# A nanobody against an autophagy-related protein

The target is an autophagy-related protein of the Atg8 family, whose members share a ubiquitin-like fold.

Target sequence: MNKSSFKQEHDFEKRKAEALKIREKYPDRIPVIVEKAEQSDVPDIDKKKYLVPADLTVGQFVYVVRKRVHLSAEKAIFIFVDNVLPPTGAMMSSIYDEKKDEDGFLYVTYSGENTFGSSMDL

Starting nanobody: DVQLQESGGGLVQAGGSLRLSCAASGSSVAGFTMGWWRQAPGKEREFVARIDVLGNTKLADSVKGRFTISIDSAENTLALQMNRLKPEDTAVYYCFAVLDGEYWGQGTQVTVSS

The target's site spans strands (R29 and K49 to P53), a helical stretch (Q60, F61, Y63, V64, K67, R68) and loops (Y26, K47, D55, L56, H70). It mixes nonpolar side chains with charged ones, mostly positive. Numbering is sequential along each chain and follows no antibody scheme.

All structures and binding outcomes here are computed predictions, not experimental measurements.

At the outset, the binder's CDR1 hydrogen-bonds to target R29 and R68, its CDR2 rests against L56, Q60 and V64, and its CDR3 lies along K47 to L51 and reaches Y26. Each step changes the binder and is compared with the reference, the best design so far.

## CDR1, CDR3 and the basic residues

Step 1 makes the change S28Q, and the modelled interface improves. Serine reaches target R68 only through a backbone hydrogen bond. Glutamine keeps that bond, lies against R68, and adds hydrogen bonds to the R68 backbone and to target H70. The longer polar side chain probably helps by reaching partners that serine cannot. This design becomes the reference.

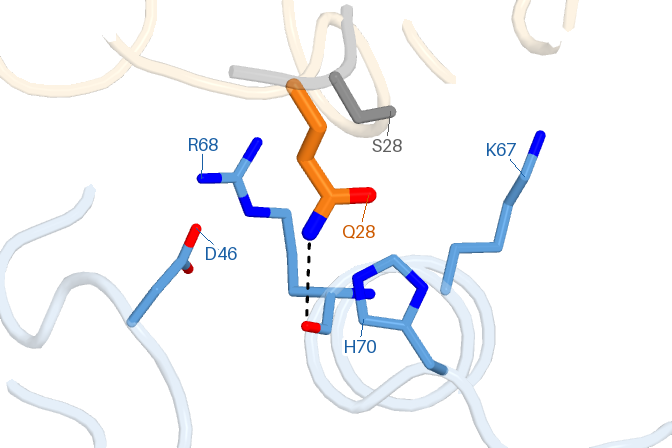
S28Q near target K67, R68 and H70, with the old side chain gray, the new one orange and target residues blue. The close-ups each come from a single predicted structure, whose polar contacts are dashed; the text counts only contacts that most of the models share.

Step 2 combines G31W, V98W and L99W, and computed binding drops sharply. In the reference, binder G31 grazes target V64, V98 touches R29, and L99 lies against K47 and Y50 while its backbone bonds to L51. The variant cannot be placed reliably, so crowding by the tryptophans is only a guess. The reference stays.

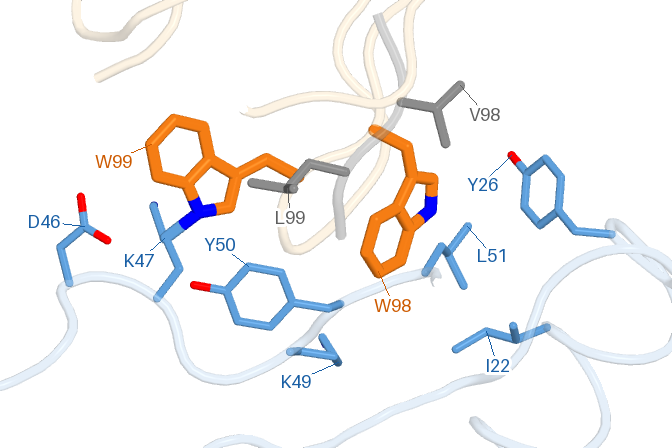
L99W and V98W near target Y26, K47, Y50 and L51.

Step 3, with S27T, L54M and D100T, is predicted to weaken binding. It alters the binder's hydrogen bond from S27 to target R68, its L54 contact with L56 and Q60, and its D100 salt bridge to K47. No trustworthy pose emerges to show which matters, and none of the changes is kept.

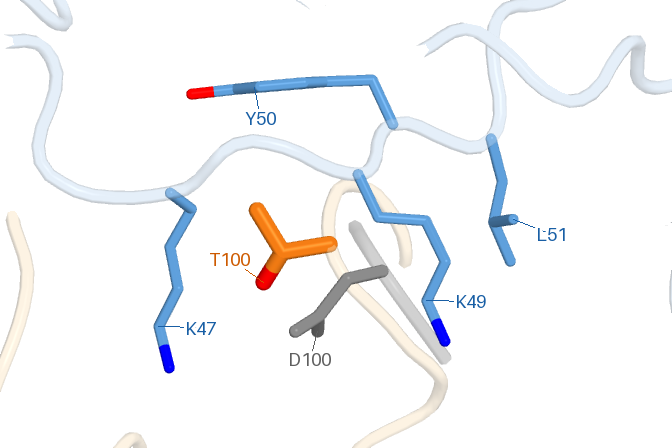
D100T beside target K47, K49 and Y50.

Step 4 brings Q28D, T33E and L99F, and computed binding goes up. Binder D28 forms a salt bridge with target R68, though it sits near the like charge of target D46. Binder E33 turns a hydrogen bond with target R29 into a salt bridge, and F99 adds R68 to leucine's contacts. Pairing acids with arginines plausibly helps, but no change is tested alone, and all three carry forward.

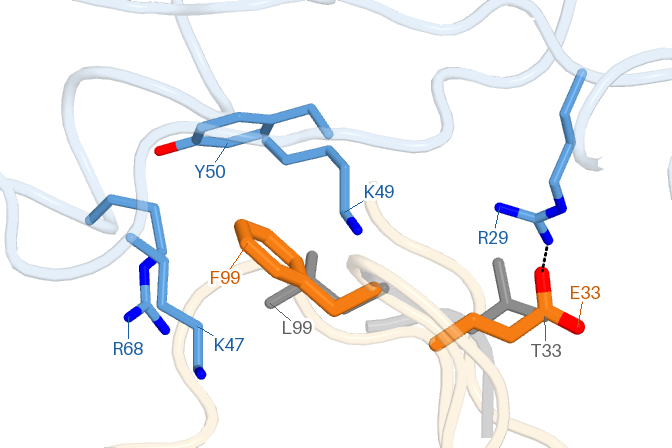
L99F and T33E with target R29, K47, Y50 and R68.

Step 5, made of D52Y, F99D and D100T, is favored by the calculation. Binder position 52 had no consistent contact; its tyrosine now covers target P53, D55 and L56 and hydrogen-bonds to D55. Binder D99 keeps the backbone bond to target L51 and pairs with R68, whose salt bridge to binder D28 is lost. Binder T100 gives up a salt bridge with target K47 but rests against K47 and Y50.

The pose shifts as well, bringing binder F32 against target Y50, L51 and V52. This is the new reference. D100T also appeared in step 3, so a group's verdict need not apply to each member.

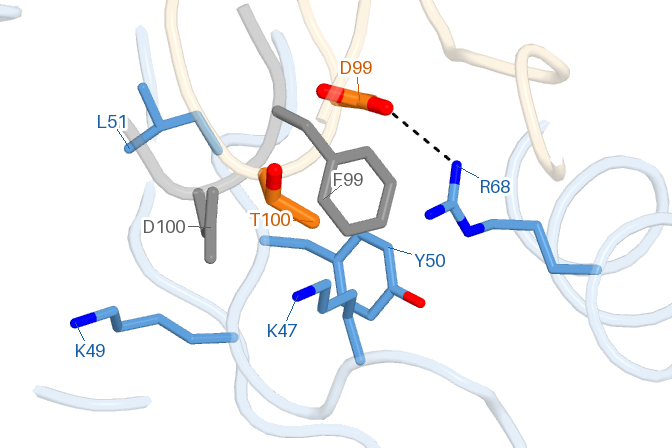
F99D and D100T with target K47, Y50, L51 and R68.

## The nonpolar patch and the neighboring strand

Step 6 tests F32Y alone, and the modelled interface improves. The binder's phenylalanine sat in a largely nonpolar patch of target Y50, L51, V52, P53, L56, F61 and V64. In a shifted pose, tyrosine touches only target K47. Binder S27 regains its hydrogen bond to target R68, while binder Y52 loses its bond to D55. These contacts do not readily explain the gain, but Y32 enters the reference.

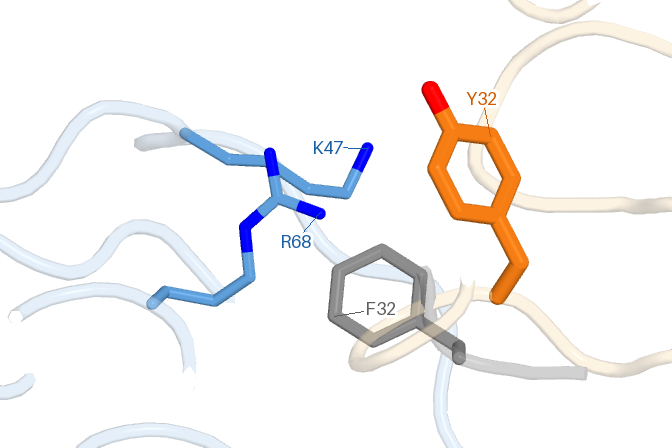
F32Y near target K47 and R68, with the old binder laid onto the new pose.

In step 7, V29T, Y32F and T100S together make computed binding go down. The pose shifts and binder F32 returns to the nonpolar patch. Position 29 loses its faint touch on target R68, and S100 meets target K47 and Y50 where threonine met I22 and K49. The result agrees with step 6, though the reversal at 32 is not isolated. The reference holds.

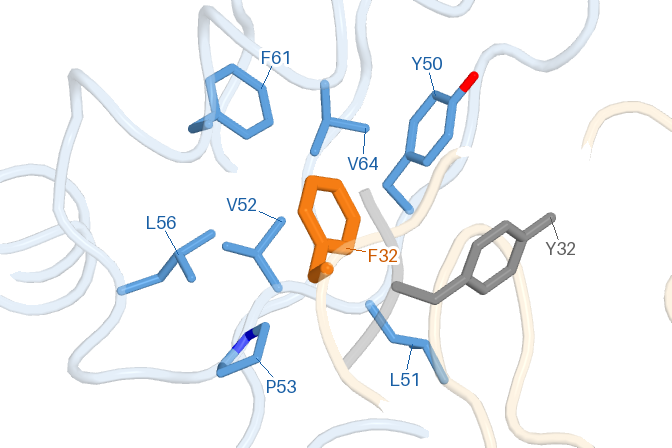
Y32F among target Y50, L51, L56, F61 and V64, with the old binder laid onto the new pose.

Step 8 is the single change D99L, which is predicted to weaken binding greatly. In this reference, binder D99 forms a salt bridge with target K47. Leucine instead touches target Y50, V64 and R68 and bonds to L51 through the backbone, while the pose moves and binder Y52 leaves target V52 and P53. An acid seems to suit this basic neighborhood better, so D99 stays.

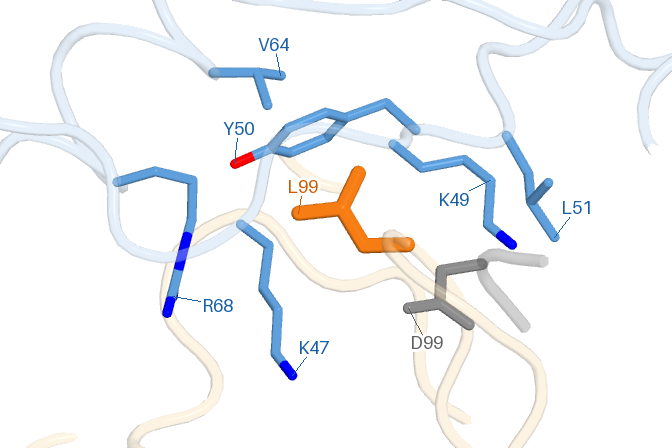
D99L with target K47, Y50, L51, V64 and R68.

Step 9 joins D99L to V29T and T100S, and the modelled interface deteriorates. Binder L99 touches target K47, Y50 and R68 but cannot form a salt bridge. Binder S100 hydrogen-bonds to the backbone of target K49, and T29, like valine, only brushes R68. The loss is milder than with D99L alone, so the accompanying changes may partly compensate. The reference is unchanged.

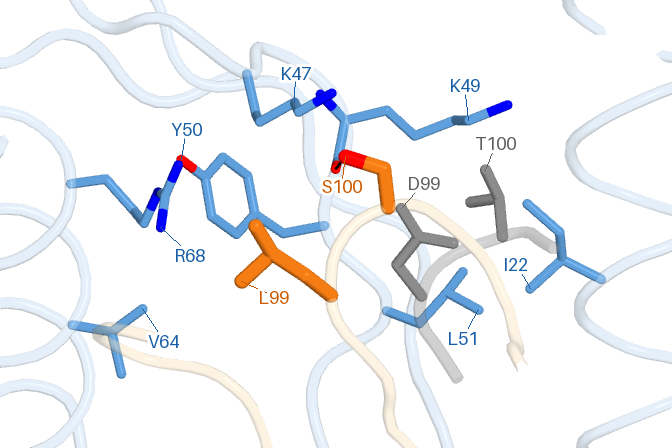
D99L and T100S with target K47, K49, Y50 and R68.

Step 10, V98F alone, is strongly disfavored by the calculation. The binder's valine touches target Y26, and phenylalanine reaches R29 and L51 as well. However, binder S27, D28 and A30 all lose hydrogen bonds to target R68. A large ring here may disturb how CDR1 sits, which would also fit the tryptophan in step 2. Valine is retained.

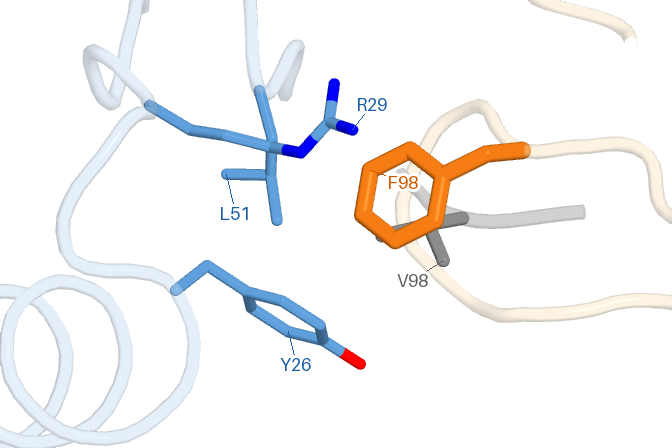
V98F against target Y26, R29 and L51.

Step 11 combines V29T, G31L and Y32F, and is predicted to strengthen binding. The pose shifts, binder F32 fills the nonpolar patch again, E33 gains target P53, and Y52 recovers its hydrogen bond to D55. Binder T29 and L31 only skim target R68 and V64, respectively.

Compared with step 7, this design has L31 and keeps T100. Either difference could account for the opposite outcome, and the contacts do not settle which. It becomes the reference.

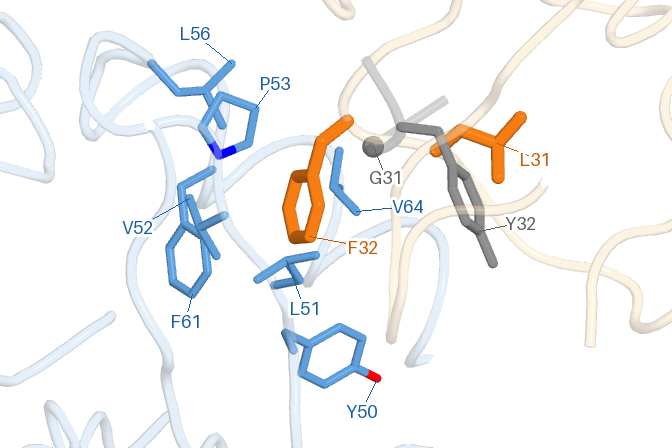
Y32F and G31L near target Y50, L51, L56, F61 and V64, with the old binder laid onto the new pose.

With T29V, E33L and G101R in step 12, computed binding goes down. Binder L33 keeps the contact with target P53 but loses the salt bridge to R29, and binder Y52 slips off P53 and L56. Binder positions 29 and 101 hardly engage the target before or after. The missing charge pair is a plausible cause, and the reference stands.

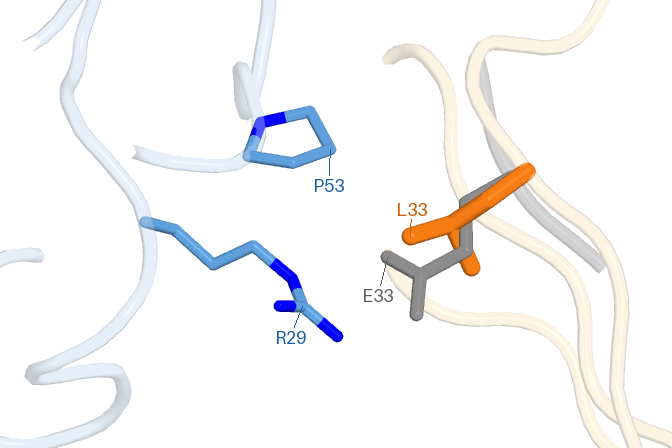
E33L beside target R29 and P53.

## CDR1, CDR2 and the helix face

Step 13 introduces F32M, R50E and L54P, and the modelled interface deteriorates badly. No reliable pose is found. The changes remove the binder's ring from the nonpolar patch, reverse the charge that paired with target D55, and put a rigid proline where leucine met Q60 and Y63. Any of these could be costly, and all are dropped.

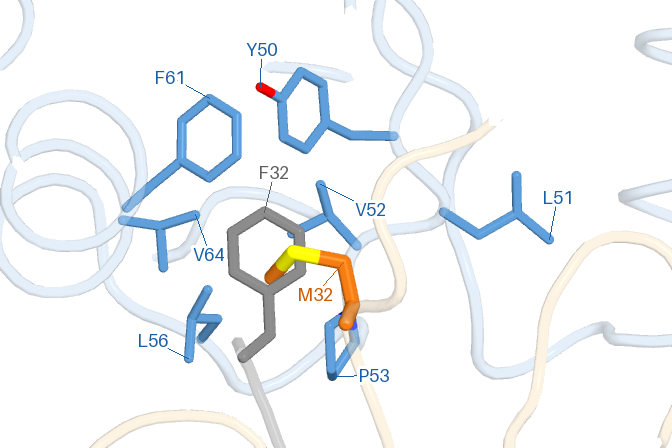
F32M with target Y50, L51, L56, F61 and V64.

Step 14 tries F32V, Y52K and L54I, and computed binding falls steeply. The variant has no dependable placement. Valine probably fills less of the target's patch than phenylalanine, and lysine, although it could pair with target D55, lacks the ring that covered P53 and L56. The effect of isoleucine near target Q60 and Y63 cannot be separated out. The reference remains.

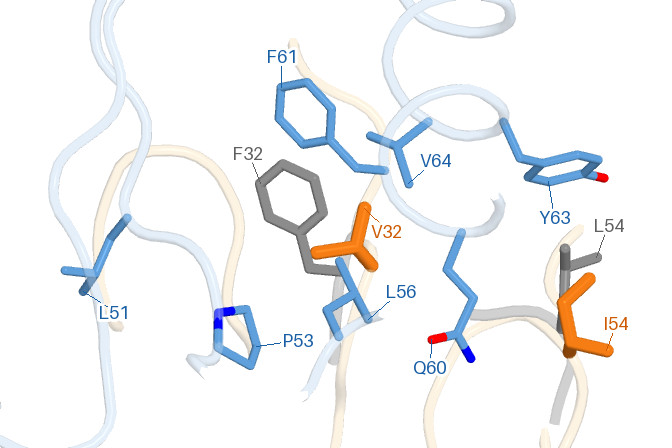
F32V and L54I near target L56, Q60, F61 and Y63, with the variant laid onto the earlier design's pose.

Step 15, comprising D28I, L54F and T100S, is disfavored by the calculation. Binder position 28 loses a marginal contact with target H70, F54 meets Q60 and Y63 as leucine did, and S100 hydrogen-bonds to K47. Elsewhere, binder F32 loses target L51 and binder V53 loses V64. That loosening may outweigh the new bond. Nothing is carried forward.

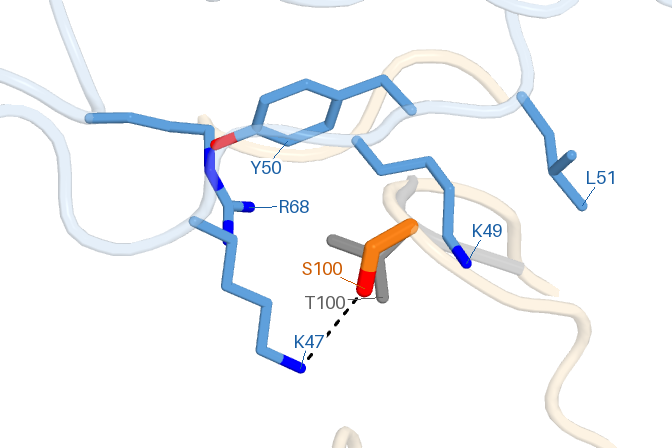
T100S near target K47, K49 and Y50.

Step 16 applies T29V, E33P and G101P, and is predicted to weaken binding severely. The calculation yields no credible pose. Proline at binder position 33 cannot keep the salt bridge to target R29, and both prolines restrict the backbone, which may distort the loops. Binder positions 29 and 101 had little direct contact to lose. The reference is kept.

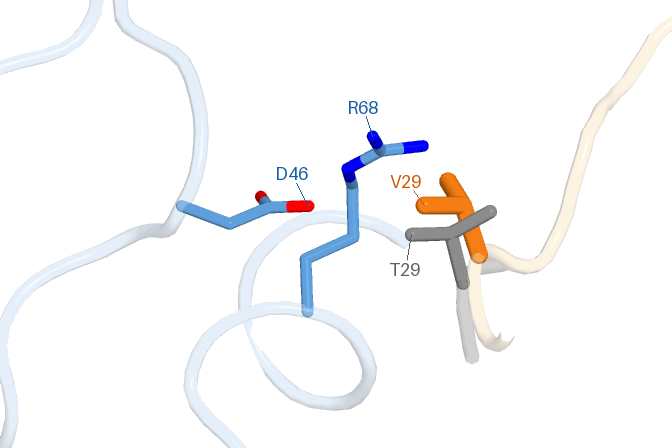
T29V near target D46 and R68, with the variant laid onto the earlier design's pose.

Step 17 isolates F32K, and computed binding goes far down. The variant cannot be positioned with confidence. In the reference pose, lysine would bring a charge among target L51, V52, L56, F61 and V64, where losing its surrounding water is likely expensive. Losing the aromatic ring may matter too, as the grouped changes with methionine or valine here also came with large losses. Binder F32 stays.

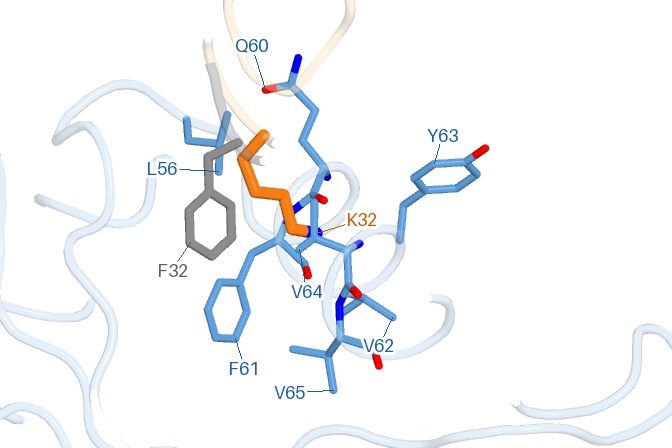
F32K near target L56, F61 and V64, with the variant laid onto the earlier design's pose.

Step 18 makes T29A, V53Y and E102M, and the modelled interface deteriorates. Binder A29 now rests against target R68. Binder Y53 keeps the backbone bond to target Q60, but its side chain trades Q60 for K67. Binder M102 still touches target Y26 but loses the salt bridge to R29, which binder V98 also leaves. A weaker hold on R29 may explain the loss, and the reference is not replaced.

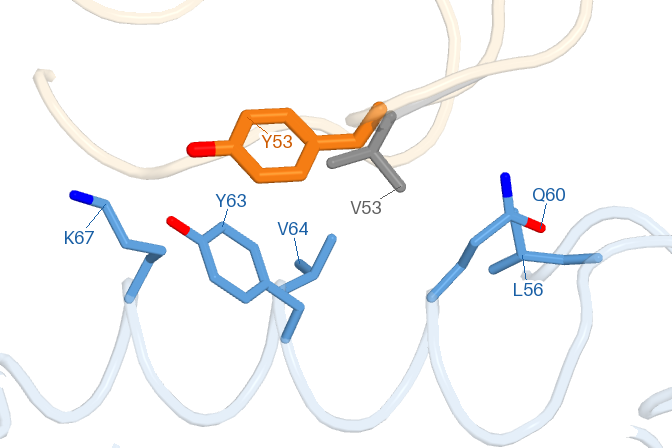
V53Y against target Q60, Y63, V64 and K67.

## What the target asks of a binder

The best design is the one from step 11. It carries S28D, V29T, G31L, T33E, D52Y, L99D and D100T, its interface is modelled with confidence, and it is predicted to bind far better than the starting nanobody.

Final sequence: DVQLQESGGGLVQAGGSLRLSCAASGSDTALFEMGWWRQAPGKEREFVARIYVLGNTKLADSVKGRFTISIDSAENTLALQMNRLKPEDTAVYYCFAVDTGEYWGQGTQVTVSS

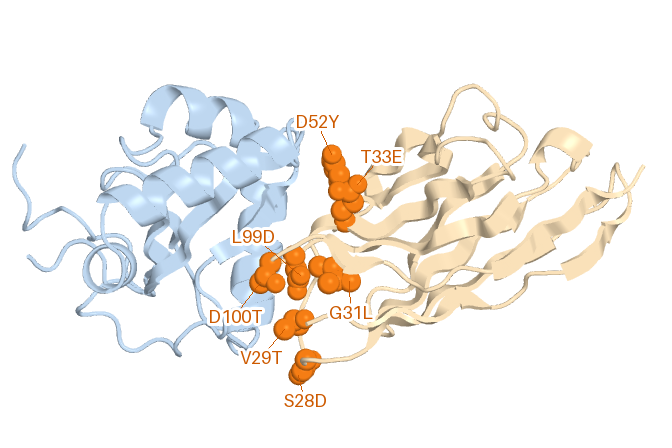
The final complex, with the target pale blue, the binder pale orange and side chains that differ from the start as orange spheres.

The predictions favor an aromatic residue at binder position 32. Phenylalanine fills the target's patch around L51, L56, F61 and V64, while tyrosine is favored in a different pose. Beside it, binder Y52 covers target P53 and L56, and the binder's nonpolar V53 and L54 lie along the target's helix at Q60 and Y63.

Around this center, the predictions favor complementary charges. Binder E33 and E102 pair with target R29, binder D99 with R68, and binder R50 with D55. Among these, only the acid at 99 is supported by a change made alone. Backbone hydrogen bonds from binder A30, V53 and D99 to target R68, Q60 and L51, respectively, help seat the loops, and binder T100 rests against target K47 and Y50.

The clearest things to avoid, by calculation, are lysine at binder position 32, a bulky ring at 98 and leucine in place of D99. Grouped changes also argue, less firmly, against prolines in the loops and against removing the acids that face target R29.